# Shaping a minibinder for the copper chaperone CopZ

Target, CopZ from an Armatimonadota bacterium (possibly a single domain): MVNRGYLYLYDTLYSFLRRKTMYIRLNAPDIVCNSCANAITNALSKLDGVQRVAVDIATKMVDVHFDEGKVTVQAILQRLDDAGFPATVDS

Starting binder, 88 residues: SSSSEDDADFKELQKAFTKAANEGIKNDKPKEAIKKMKKIVKKMKKSKSKKARKKGRIVDDMLKAANDDSDEEDLKAAIDHLLKIING

Here is the predicted structure of the unmutated complex.
């Protein structure tokens, strides 16, 4: 039984897995214009761990690819709210 | 400074911003309104009022995203959204 070695290896593997790309789709109903889309893209791209942002004005949707080891969904939602575009996870 | 002076400072900046936005929409000159709003936002970001500084940063980021390539109808929609932020 490798208690201490297993915990170290597990922590290392967990950190490695947490660096993989995650995808979410968010609904931000206040998106009405290209300037809105640009503001959202700029705001989210400043978050460390956000890798790609796509905004669809017609559907009011924001697609985000991110490193879950660096940024959480709640941080992304909070950043959008702070930028004037409160959003919810689309499910 | 007192919090009463901070509130008055925000209200003065809020009124100036709203006037610039409304004039730009009314006169069909949204790019000119944005130029005036950028100047007002610079003052908001330096205001003694926490509310003015917070709203100023949000609006400034959106004004920077509204570039010269933007369609004027797009800019009018953006100005309407900025008014909701300032007045909410």
């Amino acid at each position: 039984m490798v208690n201490r070695g297993y915990l170290y290896l597990y922590d290392t593997l967990y950190s490695f897995l947490r660096r993989k790309t995650m995808y979410i789709r968010l609904n931000a109903p206040d998106i009405v214009c290209n300037s809105c889309a640009n503001a959202i893209t700029n705001a989210l791209s400043k978050l460390d761990g956000v890798q790609r942002v796509a905004v669809d004005i017609a559907t009011k949707m924001v697609d985000v690819h991110f490193d879950e080891g660096k940024v959480t969904v709640q941080a992304i939602l909070q950043r959008l709210d702070d930028a004037g575009f409160p959003a919810t996870v689309d499910s | 400074s007192s919090s009463s002076e901070d509130d008055a400072d925000f209200k003065e900046l809020q009124k100036a911003f709203t006037k610039a936005a409304n004039e730009g929409i009314k006169n069909d000159k949204p790019k000119e309104a944005i130029k005036k709003m950028k100047k007002i936002v610079k003052k908001m970001k330096k205001s003694k009022s926490k509310k003015a500084r917070k709203k100023g940063r949000i609006v400034d980021d959106m004004l920077k995203a509204a570039n010269d390539d933007s369609d004027e109808e797009d800019l009018k929609a953006a100005i309407d959204h900025l008014l909701k932020i300032i007045n909410g």

The target site combines a largely polar stretch, from Asp30 to Asn38, with a more hydrophobic patch around Ala39, Ala83 and Phe85. The binder meets it with Ile58, Met62 and Ala65 from helix 3, and Asp74 and His81 from helix 4.

All structures and outcomes here are model predictions, not measurements. Each trial makes replacements in the binder and is compared with the reference, the best design so far.

## Helix 4 and the loop before it

Problem: What does p.Asn67Pro/p.Ala78Met do, changing the loop and helix 4 together?

Solution: The design is more likely to bind, by the model, and becomes the reference. Binder Asn67 has no lasting contact, whereas Pro67 rests against target Asn38. Binder Ala78 only grazes target Cys33 and Ser35, while the longer Met78 packs against them. Either replacement, or both, could supply the gain.

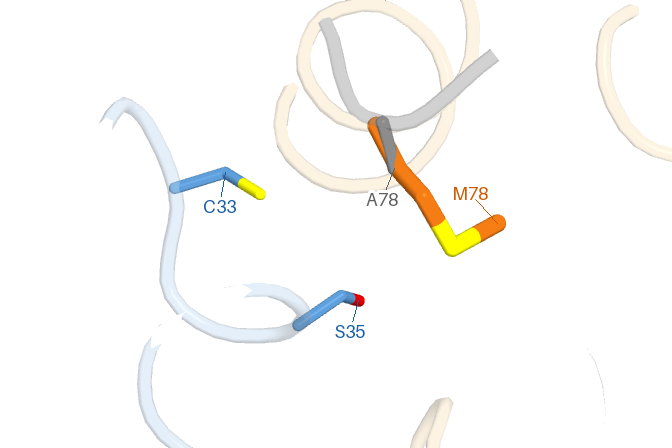
The replacement p.Ala78Met, old side chain gray and new orange, with target Cys33 and Ser35 in blue. Dashes in these pictures mark polar contacts in a single prediction; the text counts only contacts that most of the models share.

## Helices 2 and 3

Problem: Does p.Lys45Met, in helix 2, make a difference?

Solution: The model finds binding about as likely, so the reference stands. Neither side chain makes a stable contact with the target.

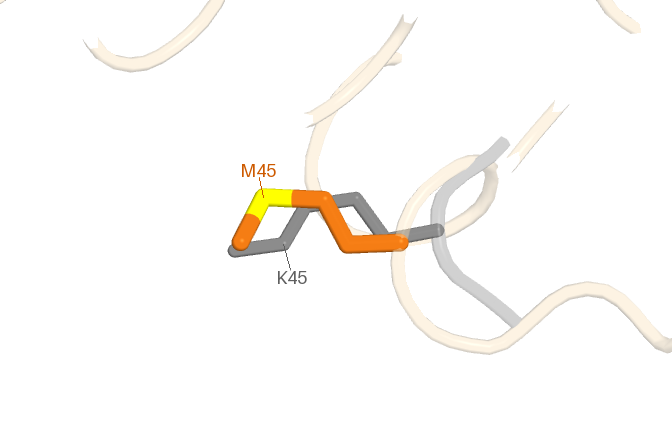
The replacement p.Lys45Met, with no target residue near enough to draw.

Problem: How does helix 3 take p.Ile58Tyr?

Solution: Binding becomes less likely in the model, and Ile58 stays. The isoleucine lightly brushes target Asp82, Ala83 and Gly84; tyrosine presses on Asp82 alone. A bulky ring may fit this edge poorly.

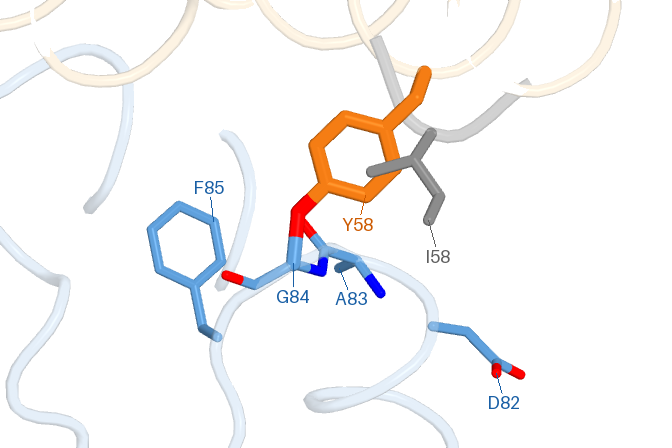
The replacement p.Ile58Tyr beside target Asp82, Ala83, Gly84 and Phe85.

## The face formed by helices 3 and 4

Problem: What follows from p.His81Asn/p.Ile85Thr, both in helix 4?

Solution: By the model, this variant is far less likely to bind, and it is dropped. In the reference, binder His81 lies against target Asp30, Val32 and Phe85, while binder Ile85 has no regular target partner. The variant cannot be placed reliably. Losing the histidine ring may matter, but so may a change within the binder at position 85.

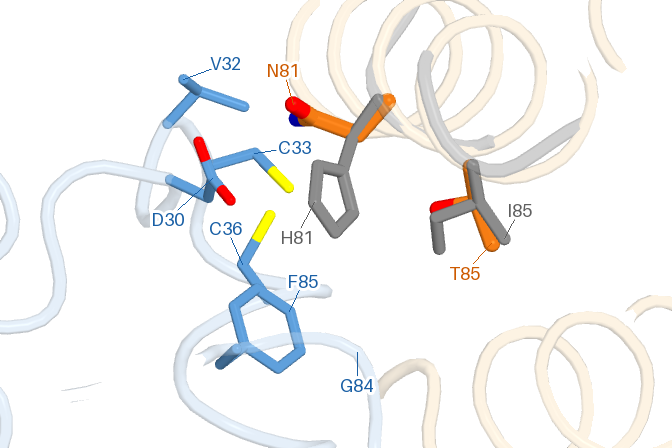
The p.His81Asn/p.Ile85Thr variant laid onto the reference pose, near target Asp30, Val32 and Phe85.

Problem: And p.Ile58Val/p.Ala77Ser, one in each helix?

Solution: The predicted chance of binding hardly moves, and neither is kept. Binder Val58 still skims target Asp82 and Ala83, though no longer Gly84. Binder Ser77, like alanine, only just reaches target Val32 and Cys33.

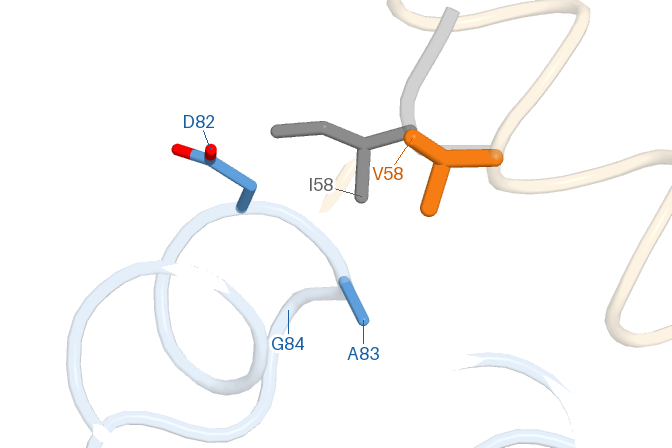
The replacement p.Ile58Val with target Asp82, Ala83 and Gly84.

Problem: Suppose helix 4 carries p.Asp74Tyr. What then?

Solution: The model makes binding far less likely, so Asp74 remains. This binder aspartate sits against target Cys33 and Asn34, hydrogen bonding to the Asn34 backbone and to Ser35. With tyrosine, no dependable complex emerges. A large neutral ring probably cannot stand in for a compact carboxylate that accepts hydrogen bonds.

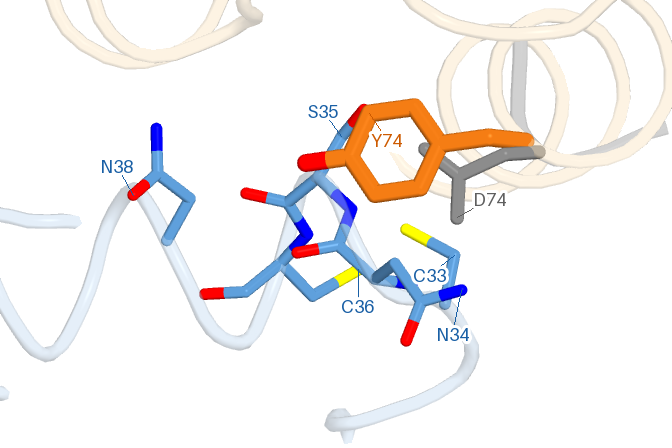
The p.Asp74Tyr variant laid onto the reference pose, near target Cys33, Asn34 and Ser35.

Problem: What about p.Asp74Glu at the same position?

Solution: Modelled binding is about equally likely, and the reference is unchanged. Glutamate keeps the packing and backbone hydrogen bond at target Asn34 and adds a bond to its side chain, but gives up target Cys33 and Ser35. The backbone of binder Met62 now bonds to that serine. Keeping the carboxylate seems to make the extra length tolerable.

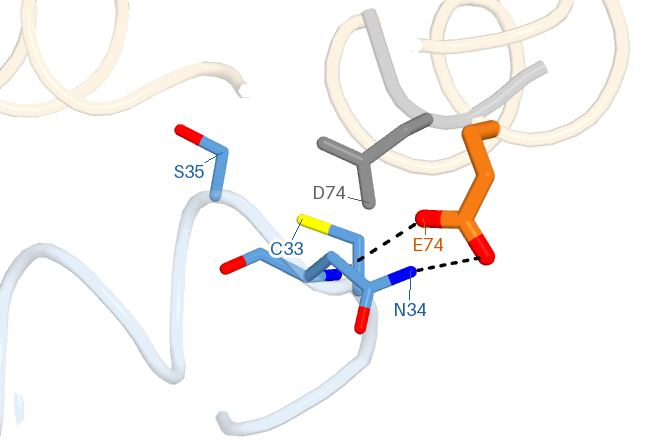
The replacement p.Asp74Glu with target Cys33, Asn34 and Ser35.

Problem: Further along helix 4, how does p.Lys84Tyr fare?

Solution: It is less likely to bind, according to the model, and is set aside. Binder Lys84 forms a salt bridge with target Asp30, whereas the tyrosine variant has no trustworthy placement. Loss of the charge pair is a plausible cause.

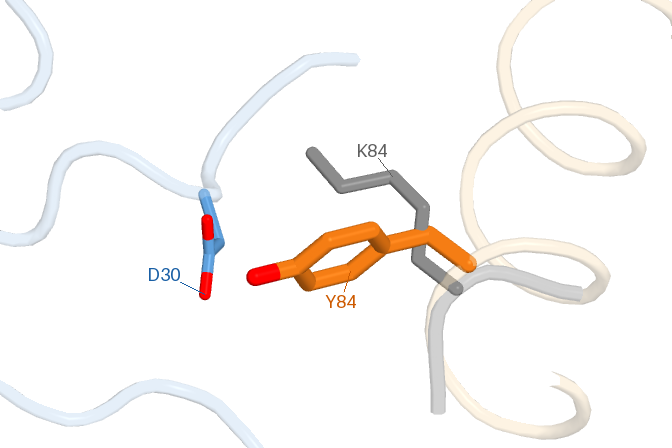
The replacement p.Lys84Tyr beside target Asp30.

Problem: What would you expect of p.Ala77Arg, also in helix 4?

Solution: The model judges binding more likely, and Arg77 joins the reference. Alanine merely brushes target Val32 and Cys33; arginine lies against Val32 and hydrogen bonds to its backbone. Target Ser35 also gains a bond from the binder's Met62 backbone and packing from binder Ala65. Arginine's reach probably matters, since the short serine tried earlier makes no bond to target Val32.

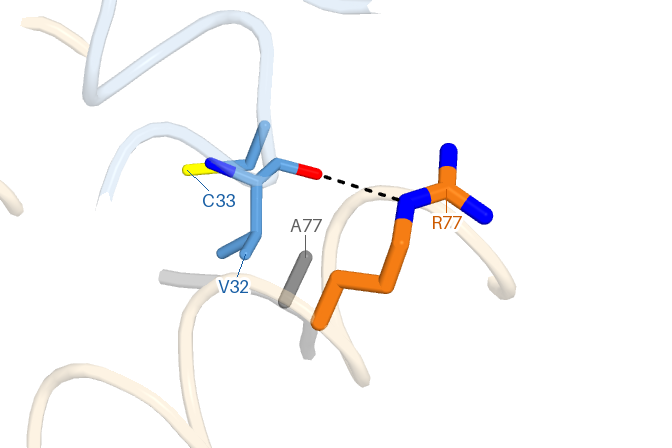
The replacement p.Ala77Arg with target Val32 and Cys33.

## Around target Ser35

Problem: Where does p.Met78Asn, in helix 4, take the design?

Solution: It becomes far less likely to bind, by the model, so Met78 is retained. Asparagine still packs against target Cys33 and Ser35 and even hydrogen bonds to Ser35, but that serine loses its contacts with binder Met62 and Ala65. Burying a polar amide may cost more than the new bond returns.

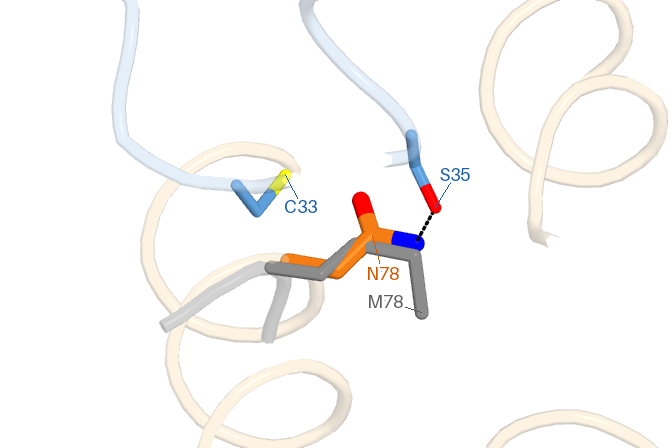
The replacement p.Met78Asn with target Cys33 and Ser35.

Problem: Does p.Leu63Ile, in helix 3, shift the prediction?

Solution: Binding stays about as likely in the model, and Leu63 is kept. Either isomer makes only glancing contact with target Ser35. Binder Ala65 loses its packing against that serine, at no evident cost.

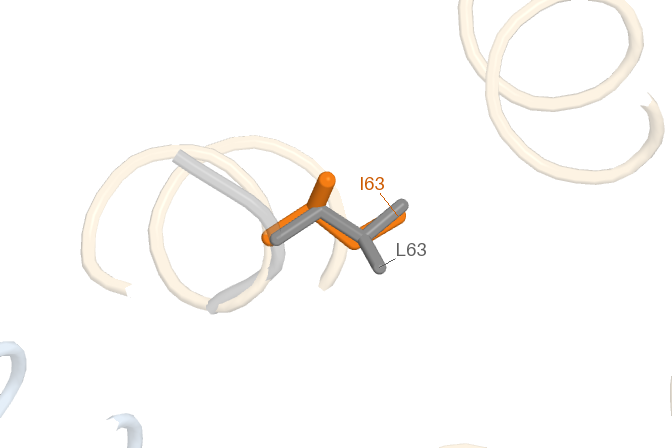
The replacement p.Leu63Ile, with no target residue close enough to show.

Problem: Back in helix 4, what comes of p.Asp74Leu?

Solution: The variant is predicted to be far less likely to bind and is discarded. Binder Asp74 nestles against target Cys33 and Asn34, bonding to the latter's backbone and side chain. The leucine variant finds no convincing position on the target. Leucine is similar in shape but its side chain cannot hydrogen bond, which suggests that chemistry matters here beyond size.

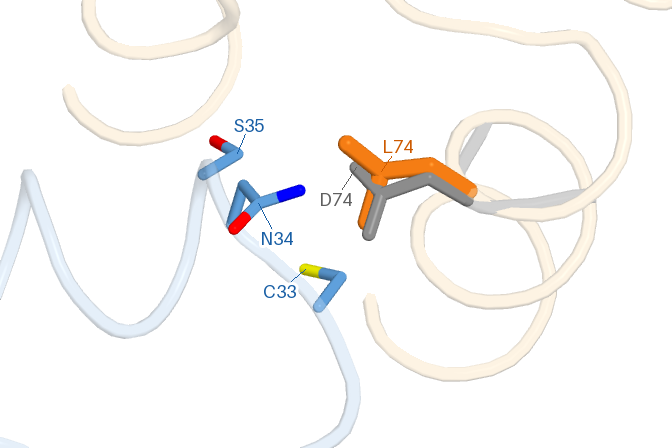
The p.Asp74Leu variant laid onto the reference pose, with target Cys33, Asn34 and Ser35.

Problem: How does the same helix respond to p.Met78Phe?

Solution: The model rates binding less likely, and methionine stays. The ring keeps methionine's contacts with target Cys33 and Ser35 and adds Cys36. Binder Met62, however, leaves target Ser35 and Cys36 for Ala39, losing its backbone hydrogen bond. Binder Ala65 gains target Asn42, and binder Asp74 bonds to the target's Ser35 backbone. Despite these additions, the rigid ring may crowd its neighbours.

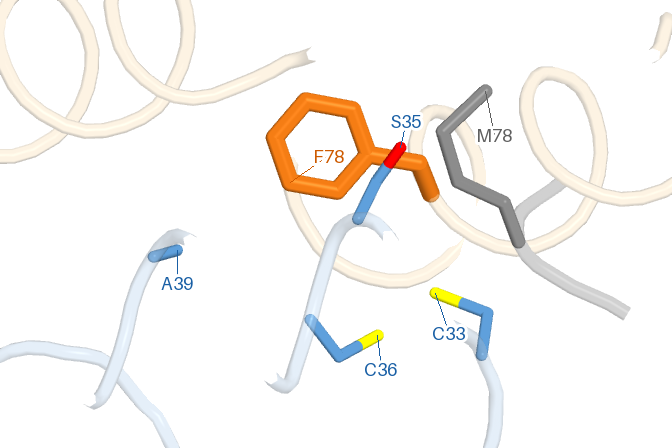
The replacement p.Met78Phe with target Cys33, Ser35, Cys36 and Ala39.

## Helix 3 and its neighbours

Problem: What is the effect of p.Met62Ile, in helix 3?

Solution: By the model, the design is far more likely to bind, and it becomes the reference. Isoleucine keeps the backbone hydrogen bond to target Ser35 and the packing against target Phe85, while shedding methionine's packing on Ser35 and Cys36. The contacts alone do not explain so large a gain; a shorter, less flexible side chain may simply fit better.

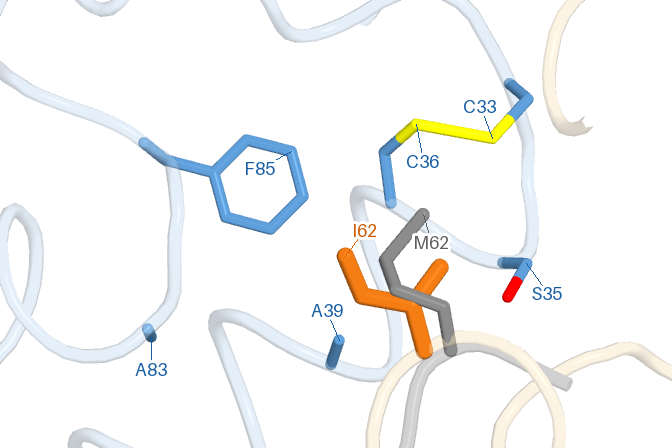
The replacement p.Met62Ile among target residues including Ser35, Cys36 and Phe85.

Problem: What happens with p.Leu63Phe/p.Pro67Glu, in helix 3 and the following loop?

Solution: The pair leaves binding less likely in the model and is not adopted. Binder position 63 loses its faint touch on target Ser35. Binder Pro67 now rests on target Asn34, whereas Glu67 only grazes target Asn38. Hydrogen bonds also disappear, from the backbones of binder Ile62 and Ala66 to target Ser35 and from binder Asp74 to target Asn34. Neither replacement can be singled out.

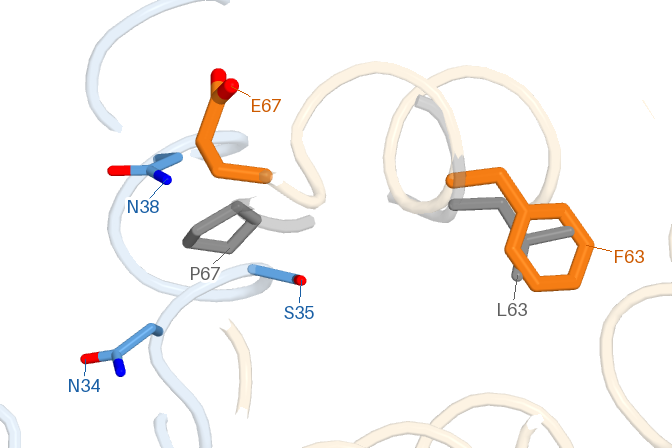
The replacements p.Leu63Phe/p.Pro67Glu with target Asn34, Ser35 and Asn38.

Problem: How does p.Ile62Thr/p.Asp74Glu, spanning helices 3 and 4, compare?

Solution: It is less likely to bind, the model says, and the reference holds. Binder Thr62 packs against target Ser35 but lacks isoleucine's backbone bond there and its contact with target Phe85. Binder Glu74 keeps aspartate's contacts. Binder Ala66 loses its bond to target Ser35, and binder His81 trades target Asp30 and Gly84 for Cys36. Threonine is the likelier cause, although glutamate's neutral result comes from an earlier reference.

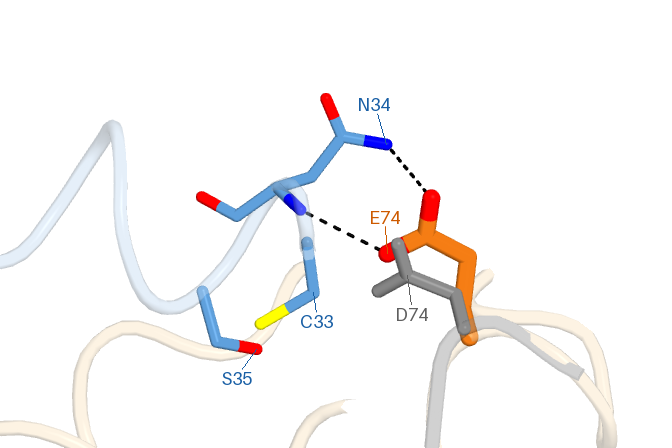
The replacement p.Asp74Glu beside target Cys33, Asn34 and Ser35.

Problem: What does p.Arg57His do in helix 3?

Solution: The modelled likelihood of binding is essentially unchanged, and Arg57 stays. Neither residue holds a persistent contact with the target.

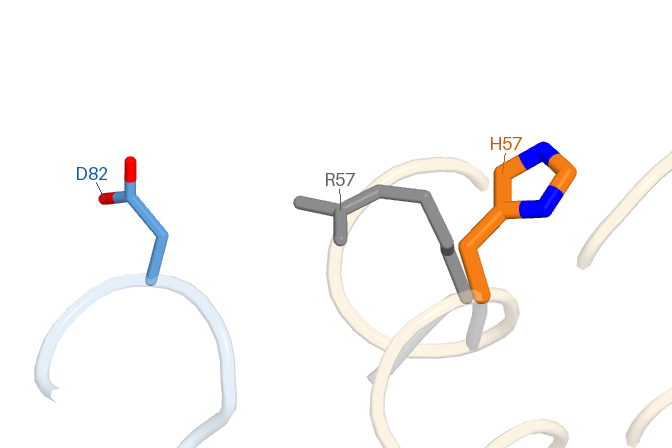
The replacement p.Arg57His with target Asp82.

## The whole interface

The best design carries p.Met62Ile/p.Asn67Pro/p.Ala77Arg/p.Ala78Met. By the model, it is far more likely to bind than the starting design, and its interface is predicted with confidence.

Its sequence: SSSSEDDADFKELQKAFTKAANEGIKNDKPKEAIKKMKKIVKKMKKSKSKKARKKGRIVDDILKAAPDDSDEEDLKRMIDHLLKIING

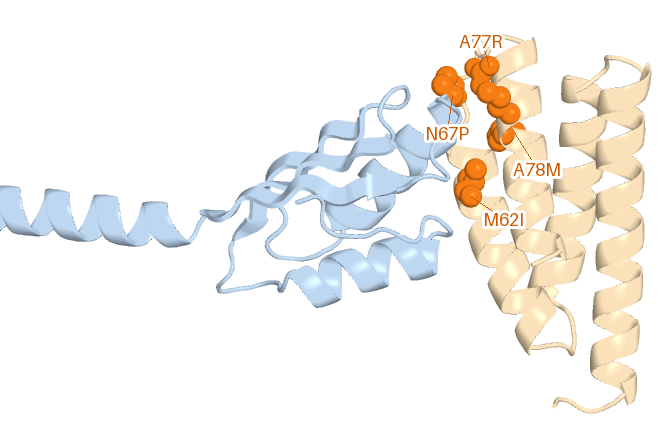
The final complex, target pale blue and binder pale orange, with side chains that differ from the start as orange spheres.

What does this target want from a binder? Along its polar stretch, the predictions favor a carboxylate at binder position 74, Asp or Glu, to hydrogen bond with target Asn34, and arginine at 77 to reach the target's Val32 backbone. They favor keeping binder Lys84 opposite target Asp30, and probably binder His81 and Pro67, though neither is tested alone.

For packing, they favor moderately sized hydrophobic side chains: binder Ile62 against target Phe85, Met78 against target Cys33 and Ser35, and Ile or Val at 58 beside target Asp82. The replacements tried singly at binder positions 45, 57 and 63 make little difference. The predictions argue against Tyr or Leu at 74, Asn or Phe at 78, Tyr at 58 or 84, and probably Thr at 62.